Scientist: The target is small ribosomal subunit protein bS6 from Nitrospirota: MELYESLFIIRPTLSDEETTTLIEKMKGTVTKNGATLVRAENWGRKKLAYEIKRERKGTYVYFYFQGPGTTIADLERAYRLEDSIIKFLTVKLEQEPAPPRGAPVAAPAAQGATVGGVQ

The starting binder is this nanobody: EVQLVESGGGLVQPGRSLTLSCAASGFNIRFYRMGWYRQAPGKQRELVAAIDNERTNYADSVKGRFTISRDNAKNSIYLQMNSLRPEDTALYYCAASHQFLDFGTYWGQGTQVTVSS

This is the structural model for those sequences.
Amino acid sequence: MELYESLFIIRPTLSDEETTTLIEKMKGTVTKNGATLVRAENWGRKKLAYEIKRERKGTYVYFYFQGPGTTIADLERAYRLEDSIIKFLTVKLEQEPAPPRGAPVAAPAAQGATVGGVQ
Amino acid sequence: EVQLVESGGGLVQPGRSLTLSCAASGFNIRFYRMGWYRQAPGKQRELVAAIDNERTNYADSVKGRFTISRDNAKNSIYLQMNSLRPEDTALYYCAASHQFLDFGTYWGQGTQVTVSS
């Protein structure tokens, strides 16, 4: 069993309901392969550092999960099939993520109890 | 709290080497483009080297002499500086910006490198 962090960016044009449905679909992809989804966070709409697939904003979603390596292949395949997911990156961790001060919280943009720090 | 903490600076003779380190906390450097910048007195801050998951970039003035590297397990980046010259004298900063999202740039406090006889 390995530890993973995965992020994906959803087009800003999806409604909140469509966004939630897509996030739940991706959560299901993680868990259906026997992986444990430890954290799933919707960080909301964020400005992109550059234009990606004709979008300049997107909804940033973060997963932290533990599971077999096959989970990554299935998850990233699912990401690729979704026209509404414009970018993703999955990283294998050698140890548990940094303390729960949270995901990078830029001083100006990111917020939350487990979200602090950088952006 | 996000922090970037540089270390390894000092006074060295021309032609010698130094290794700078930057330890990051509060975020995972794997999602970030990390870099070293330097600022000499009276000059603007300039990029020295940058690294993300796919690429490294170097300023022309340091190419072939400096090497940036990353250790994901230690959440740290390094700058190996060889064949140092007096014009490399500067305050060296670690910086981080997200690879995909415009979160702005985070800066460390800097570590001084002085190259003189």

Where do they meet?

Colleague: On the target's strands and an adjoining loop. Numbering each chain sequentially, binder Phe31 in CDR1 and Phe100 in CDR3 cover target Leu7 and Leu89, while CDR3 pairs its backbone with target Lys47 and Ala49. All these structures and binding effects, however plausible, are predictions rather than measurements.

Scientist: Take R30K with N53D. Binder Arg30 rests against target Val91 and Leu93, and Asn53 in CDR2 grazes target Leu89. Is that mutant weaker or stronger?

Colleague: Predicted weaker, so the start remains the incumbent. No reliable pose emerges to show which change is responsible.

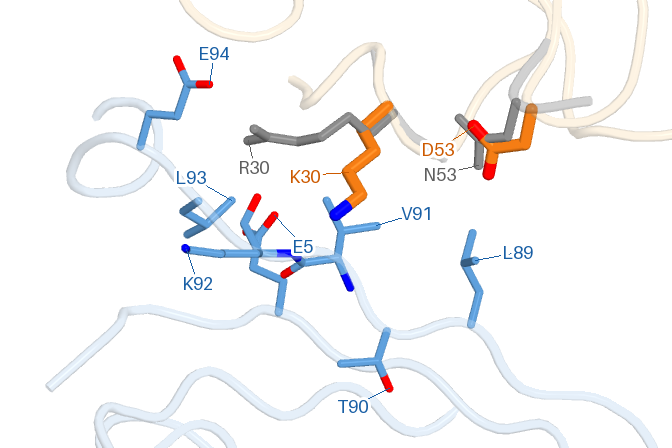
R30K and N53D overlaid on the earlier pose near target Leu89, Val91 and Leu93, with old side chains gray, new ones orange and target residues blue. The close-ups each come from a single predicted structure, whose polar contacts are dashed; some don't hold up in repeat predictions, and the text doesn't count them.

Scientist: What verdict would you give R30G, Q99L and Y106F? Besides Arg30's packing, these involve light CDR3 contacts: Gln99 with target Ala49, Tyr50 and Leu89, and Tyr106 with target Val105 through Pro108.

Colleague: Very favourable; predicted binding rises sharply, making this the incumbent. The new residues only brush the target, but the pose shifts, bringing binder Val2 against target Pro104 and binder Trp107 against target Ala113. Losing the bulky arginine may permit that, though no change is isolated.

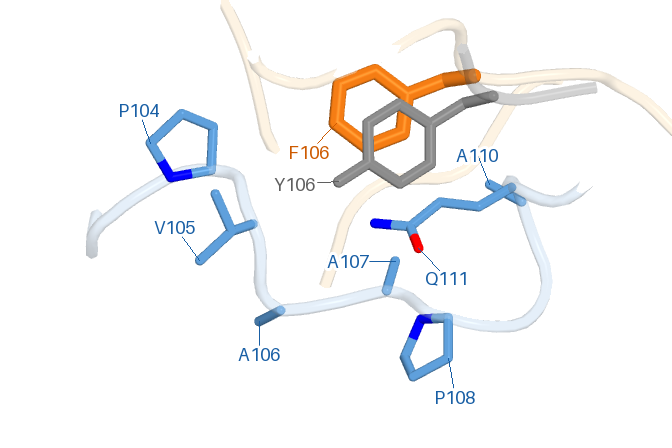
Y106F beside target Pro104 through Pro108 and Ala110.

Scientist: Is the N28F, L101E, F106W mutant worse than the incumbent? Binder Asn28 hydrogen-bonds to target Glu5, Leu101 sits against target Ile9 and Tyr60, and Phe106 skims target Pro104 and Ala110.

Colleague: Yes, predicted far worse, with no dependable pose. Losing a hydrogen bond and putting charge on a hydrophobic patch could both contribute.

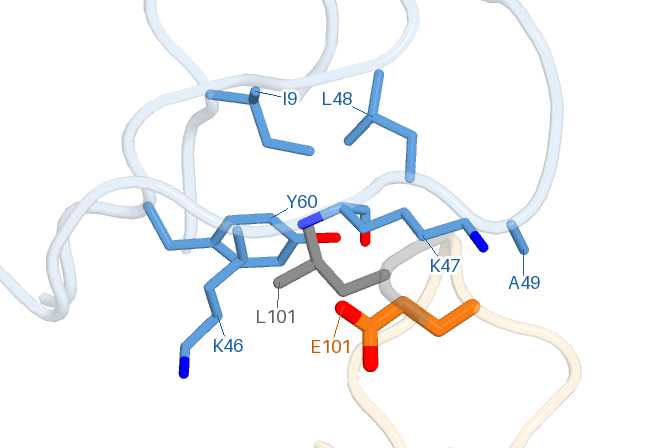
L101E among target Ile9, Lys46 and Tyr60.

Scientist: Weaker or stronger with F31L, A96I and L101K? Binder Phe31 covers target Glu5, Leu7, Leu89 and Val91, Leu101 meets target Ile9 and Tyr60, and Ala96 in CDR3 has no stable contact.

Colleague: Much weaker in the prediction, and the placement is uncertain. Leucine may cover less than the ring, and lysine may suit position 101 no better than glutamate.

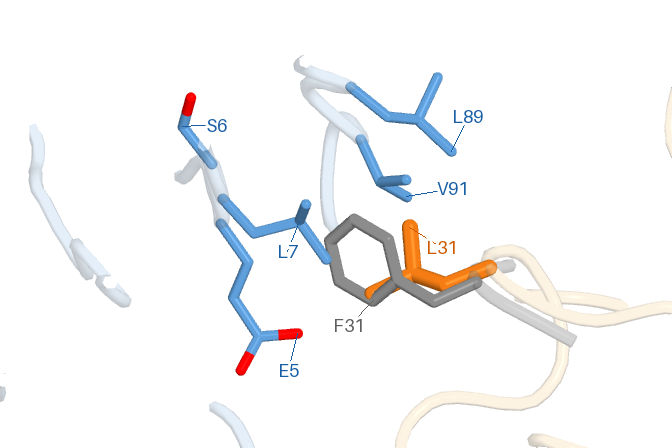
F31L overlaid on the earlier pose near target Leu7, Leu89 and Val91.

Scientist: Your verdict on F31Y, Y32M and T105A? Binder Phe31 covers that same patch, Tyr32 grazes target Pro104, and Thr105 lacks a steady partner.

Colleague: Very unfavourable; computed binding drops steeply, without a trustworthy pose. An added hydroxyl might be awkward on the hydrophobic patch, but the other changes could matter too.

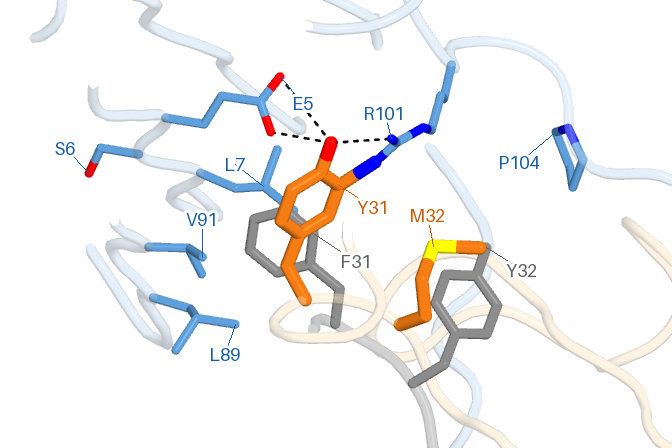
F31Y and Y32M with target Glu5, Leu7, Val91 and Pro104.

Scientist: Does N28Y with D102V bind worse? Binder Asn28 bonds to target Glu5, while Asp102 lies against target Lys47 and pairs backbones with it.

Colleague: Yes, it is expected to be far worse, and no pose is convincing. Valine could retain a backbone bond, but cannot complement lysine's charge, and tyrosine may be too long to replace asparagine.

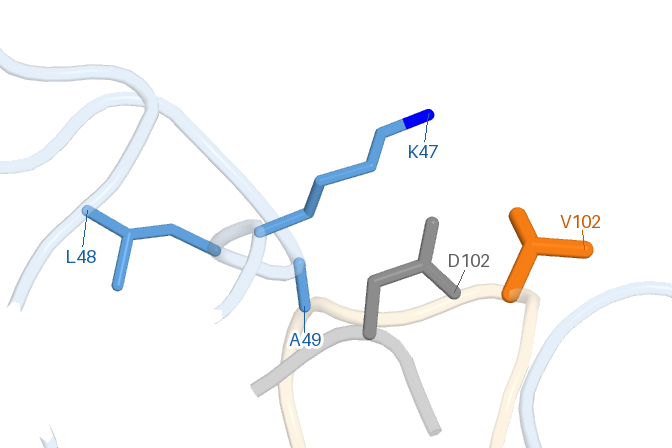
D102V overlaid on the earlier pose beside target Lys47, Leu48 and Ala49.

Scientist: Weaker or stronger with A50K and F103M? Binder Ala50, in CDR2, brushes target Val118; Phe103 presses against target Lys46, Tyr60 and Pro104.

Colleague: Predicted stronger, and it becomes the incumbent. Met103 lies along target Pro104 through Ala106 and pairs backbones with target Ala107, perhaps helped by its flexibility. Binder His98 gains a hydrogen bond to target Tyr60. Lys50 has no steady contact, yet either change could contribute.

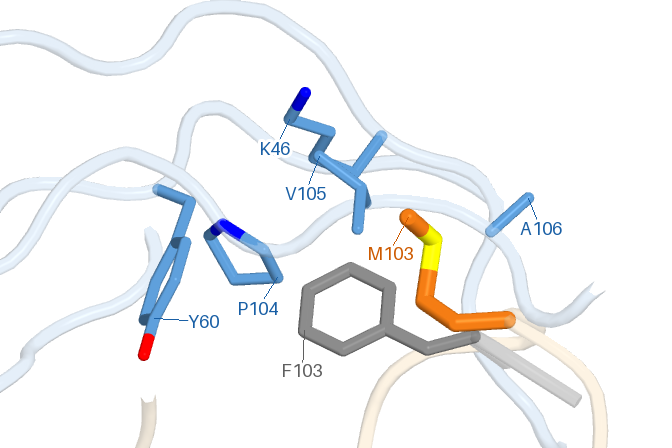
F103M near target Lys46, Tyr60 and Pro104 through Ala106.

Scientist: How would you judge F31Y, L101F and F106Y? Binder Phe31 holds its patch, Leu101 now meets target Lys46, Tyr60 and Pro104, and Phe106 rests on target Val105, Ala107 and Pro108.

Colleague: Unfavourable; modelled binding falls. Tyr31 and Tyr106 hydrogen-bond to the target backbone at Glu5 and Val105 respectively, and Phe101 reaches target Ile9 and Leu48. Their packing no longer includes target Pro104 or Pro108, and the new bonds may not repay the cost of shedding water.

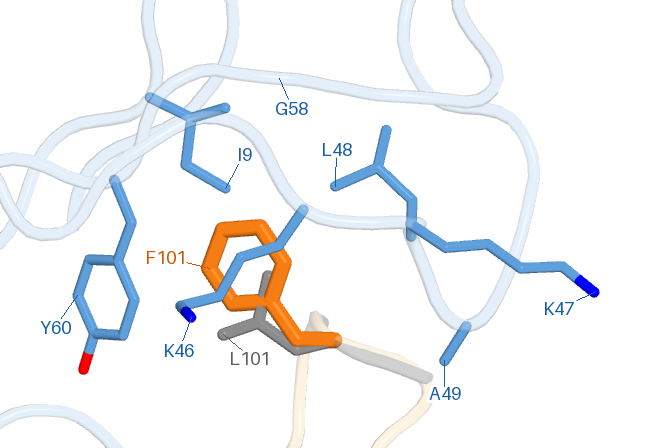
L101F among target Ile9, Lys46, Leu48 and Tyr60.

Scientist: Is F100Y with L101E and F106I worse? Binder Phe100 contacts target Leu7, Ile9, Lys87 and Leu89; Leu101 and Phe106 sit as before.

Colleague: Yes, far worse by prediction, with no settled pose. Added polarity at two hydrophobic positions is a plausible cause, as is losing the ring at 106.

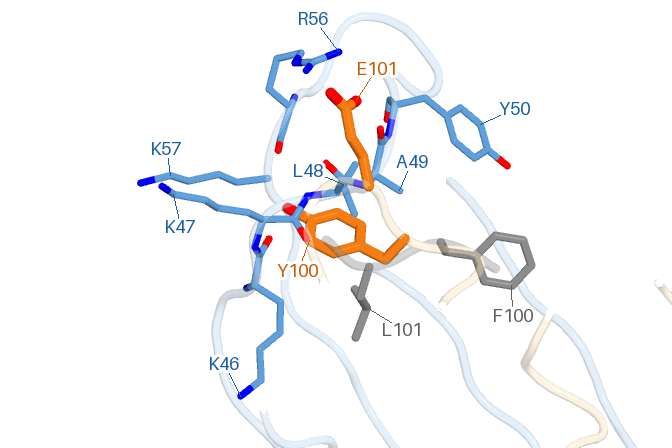
F100Y and L101E overlaid on the earlier pose near target Lys46 through Tyr50.

Scientist: Weaker or stronger with G30P and F106V? Binder Gly30 skims target Leu89 and Val91, and Phe106 lies on the target loop around Ala107.

Colleague: Predicted weaker. Pro30 meets target Val91, but Val106 has no stable contact, the pose moves, and Met103 leaves target Val105 and Ala106. Valine may be too short to hold that loop.

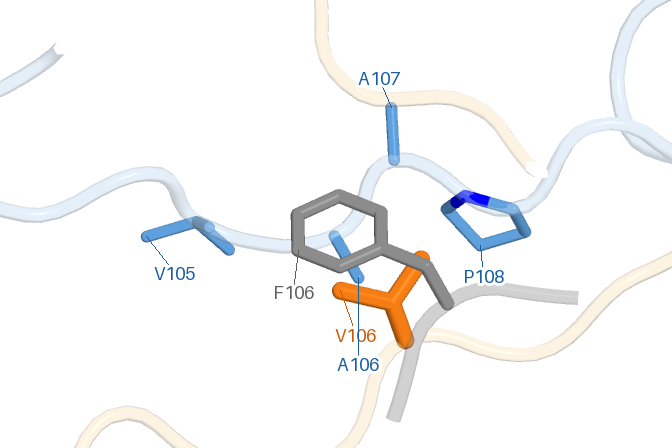
F106V beside target Val105 through Pro108.

Scientist: Your verdict on F31L, L101V and M103I? Binder Phe31 covers the target's Leu7 patch, Leu101 bridges target Tyr60 and Pro104, and Met103 follows the loop.

Colleague: Strongly unfavourable for predicted binding. In a shifted pose, Leu31 loses target Glu5 and Val91, Val101 loses target Pro104, and Ile103 merely grazes target Lys46. These shorter side chains seem unable to span the site.

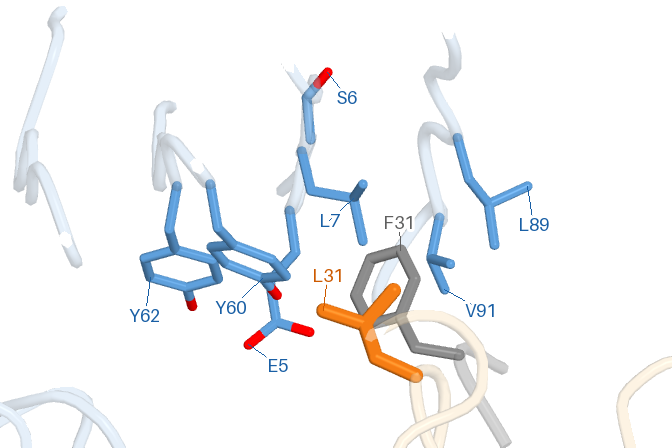
F31L with target Glu5, Leu7, Leu89 and Val91.

Scientist: Is the N28Y, G30V, F106Y mutant worse? Binder Asn28 bonds to target Glu5, Gly30 brushes target Val91, and Phe106 covers the loop.

Colleague: Yes, computed to be much worse. The pose shifts, and Tyr28 trades target Glu5 for Pro97, Ala98 and Pro100. Val30 meets target Val91, and Tyr106 bonds to target Val105's backbone. The extra CDR1 bulk may displace the binder.

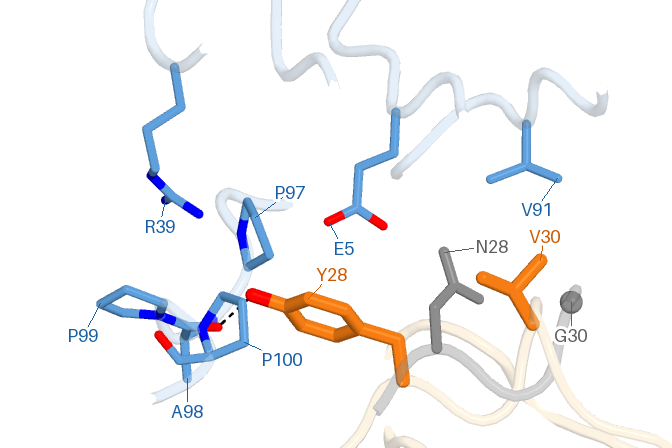
N28Y and G30V near target Glu5, Val91 and Pro97 through Pro100.

Scientist: Weaker or stronger with F100T and F106W? Binder Phe100 sits over target Leu7, Ile9 and Leu89, and Phe106 over target Val105, Ala107 and Pro108.

Colleague: Predicted far weaker, with no reliable placement. Small, polar threonine probably leaves the hydrophobic patch uncovered, while tryptophan might crowd the loop.

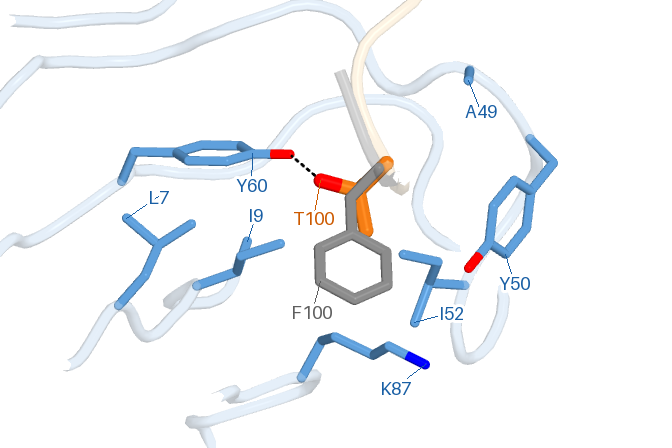
F100T among target Leu7, Ile9, Ala49 and Lys87.

Scientist: What about the verdict on K50A alone? Binder Lys50 has no lasting target contact.

Colleague: Unfavourable; expected binding goes down, so lysine stays. Alanine has no lasting contact either. This isolates a benefit from Lys50 that the contacts don't explain.

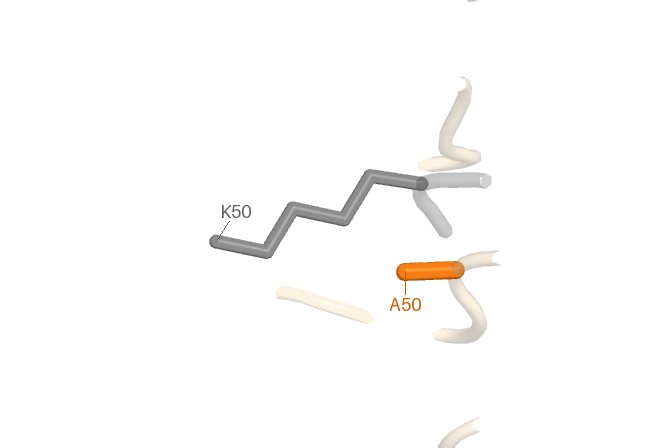
K50A, with no target residue close enough to draw.

Scientist: Is I29F worse than the incumbent? Ile29, in CDR1, makes no steady target contact.

Colleague: No, it is predicted to be better and becomes the incumbent. Phe29 makes none itself, but binder Asn28 now packs against target Glu5, and Phe31 adds target Ser6 and Tyr62. The ring may brace CDR1 from within.

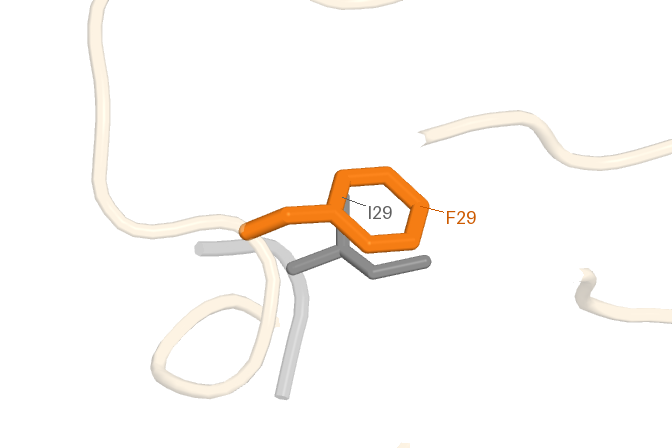
I29F, with no target residue near enough to show.

Scientist: Weaker or stronger with F29E and T105Q? Binder Phe29 has no target partner, and Thr105 just brushes target Ala107.

Colleague: Far weaker, as modelled. Neither new residue holds the target, the pose moves, and Asn28 loses its bond to target Glu5. Charge at 29 may unsettle CDR1, though T105Q could share the blame.

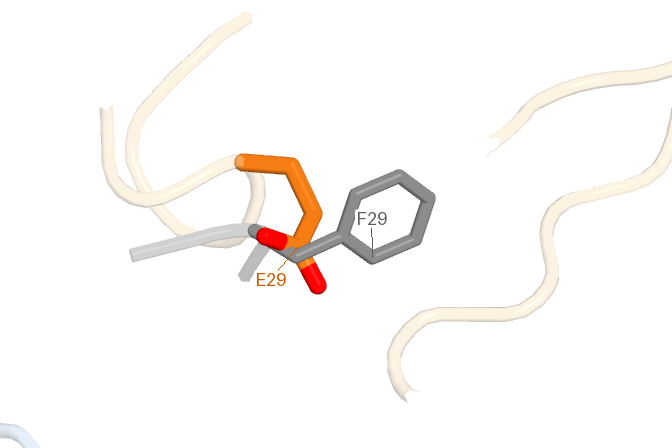
F29E, with no target residue within drawing range.

Scientist: And your verdict on L99K? Binder Leu99 lightly contacts target Tyr50 and Leu89.

Colleague: Unfavourable; predicted binding declines. Lys99 grazes the same pair, but the pose shifts, His98 loses its bond to target Tyr60, and Met103 leaves target Val105 and Ala106. Leucine may help position CDR3.

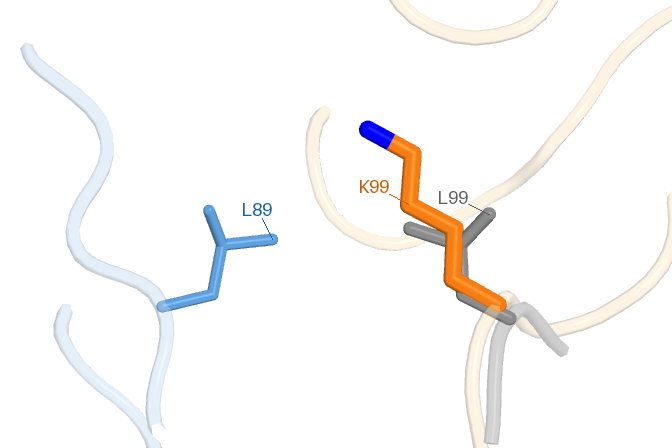
L99K beside target Leu89.

Scientist: Which design comes out best overall?

Colleague: The one carrying I29F, R30G, A50K, Q99L, F103M and Y106F, predicted to bind far better than the start: EVQLVESGGGLVQPGRSLTLSCAASGFNFGFYRMGWYRQAPGKQRELVAKIDNERTNYADSVKGRFTISRDNAKNSIYLQMNSLRPEDTALYYCAASHLFLDMGTFWGQGTQVTVSS

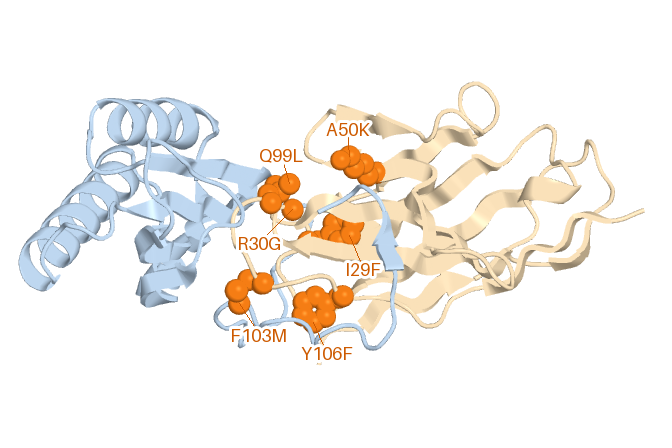
The final complex, with the target pale blue, the binder pale orange and side chains that differ from the start as orange spheres.

Scientist: So what does this target want from a binder?

Colleague: The predictions favour phenylalanines at binder positions 31 and 100 over target Leu7 and Leu89, leucine at 101 against target Tyr60, and Met103 and Phe106 along the target loop from Pro104 to Pro108. Polar contacts surround that core: binder Asn28 bonds to target Glu5, His98 bonds to target Tyr60, and Asp102 forms a salt bridge with target Lys47. Binder Phe29, Lys50 and Leu99 help despite little direct contact, and the best designs keep glycine at 30.

They disfavour charge at binder positions 29 and 101, lysine at 99, rings at 28, and shorter or hydroxyl-bearing replacements for the contacting phenylalanines. Most of those warnings come from combined changes, so they are less certain for any single position.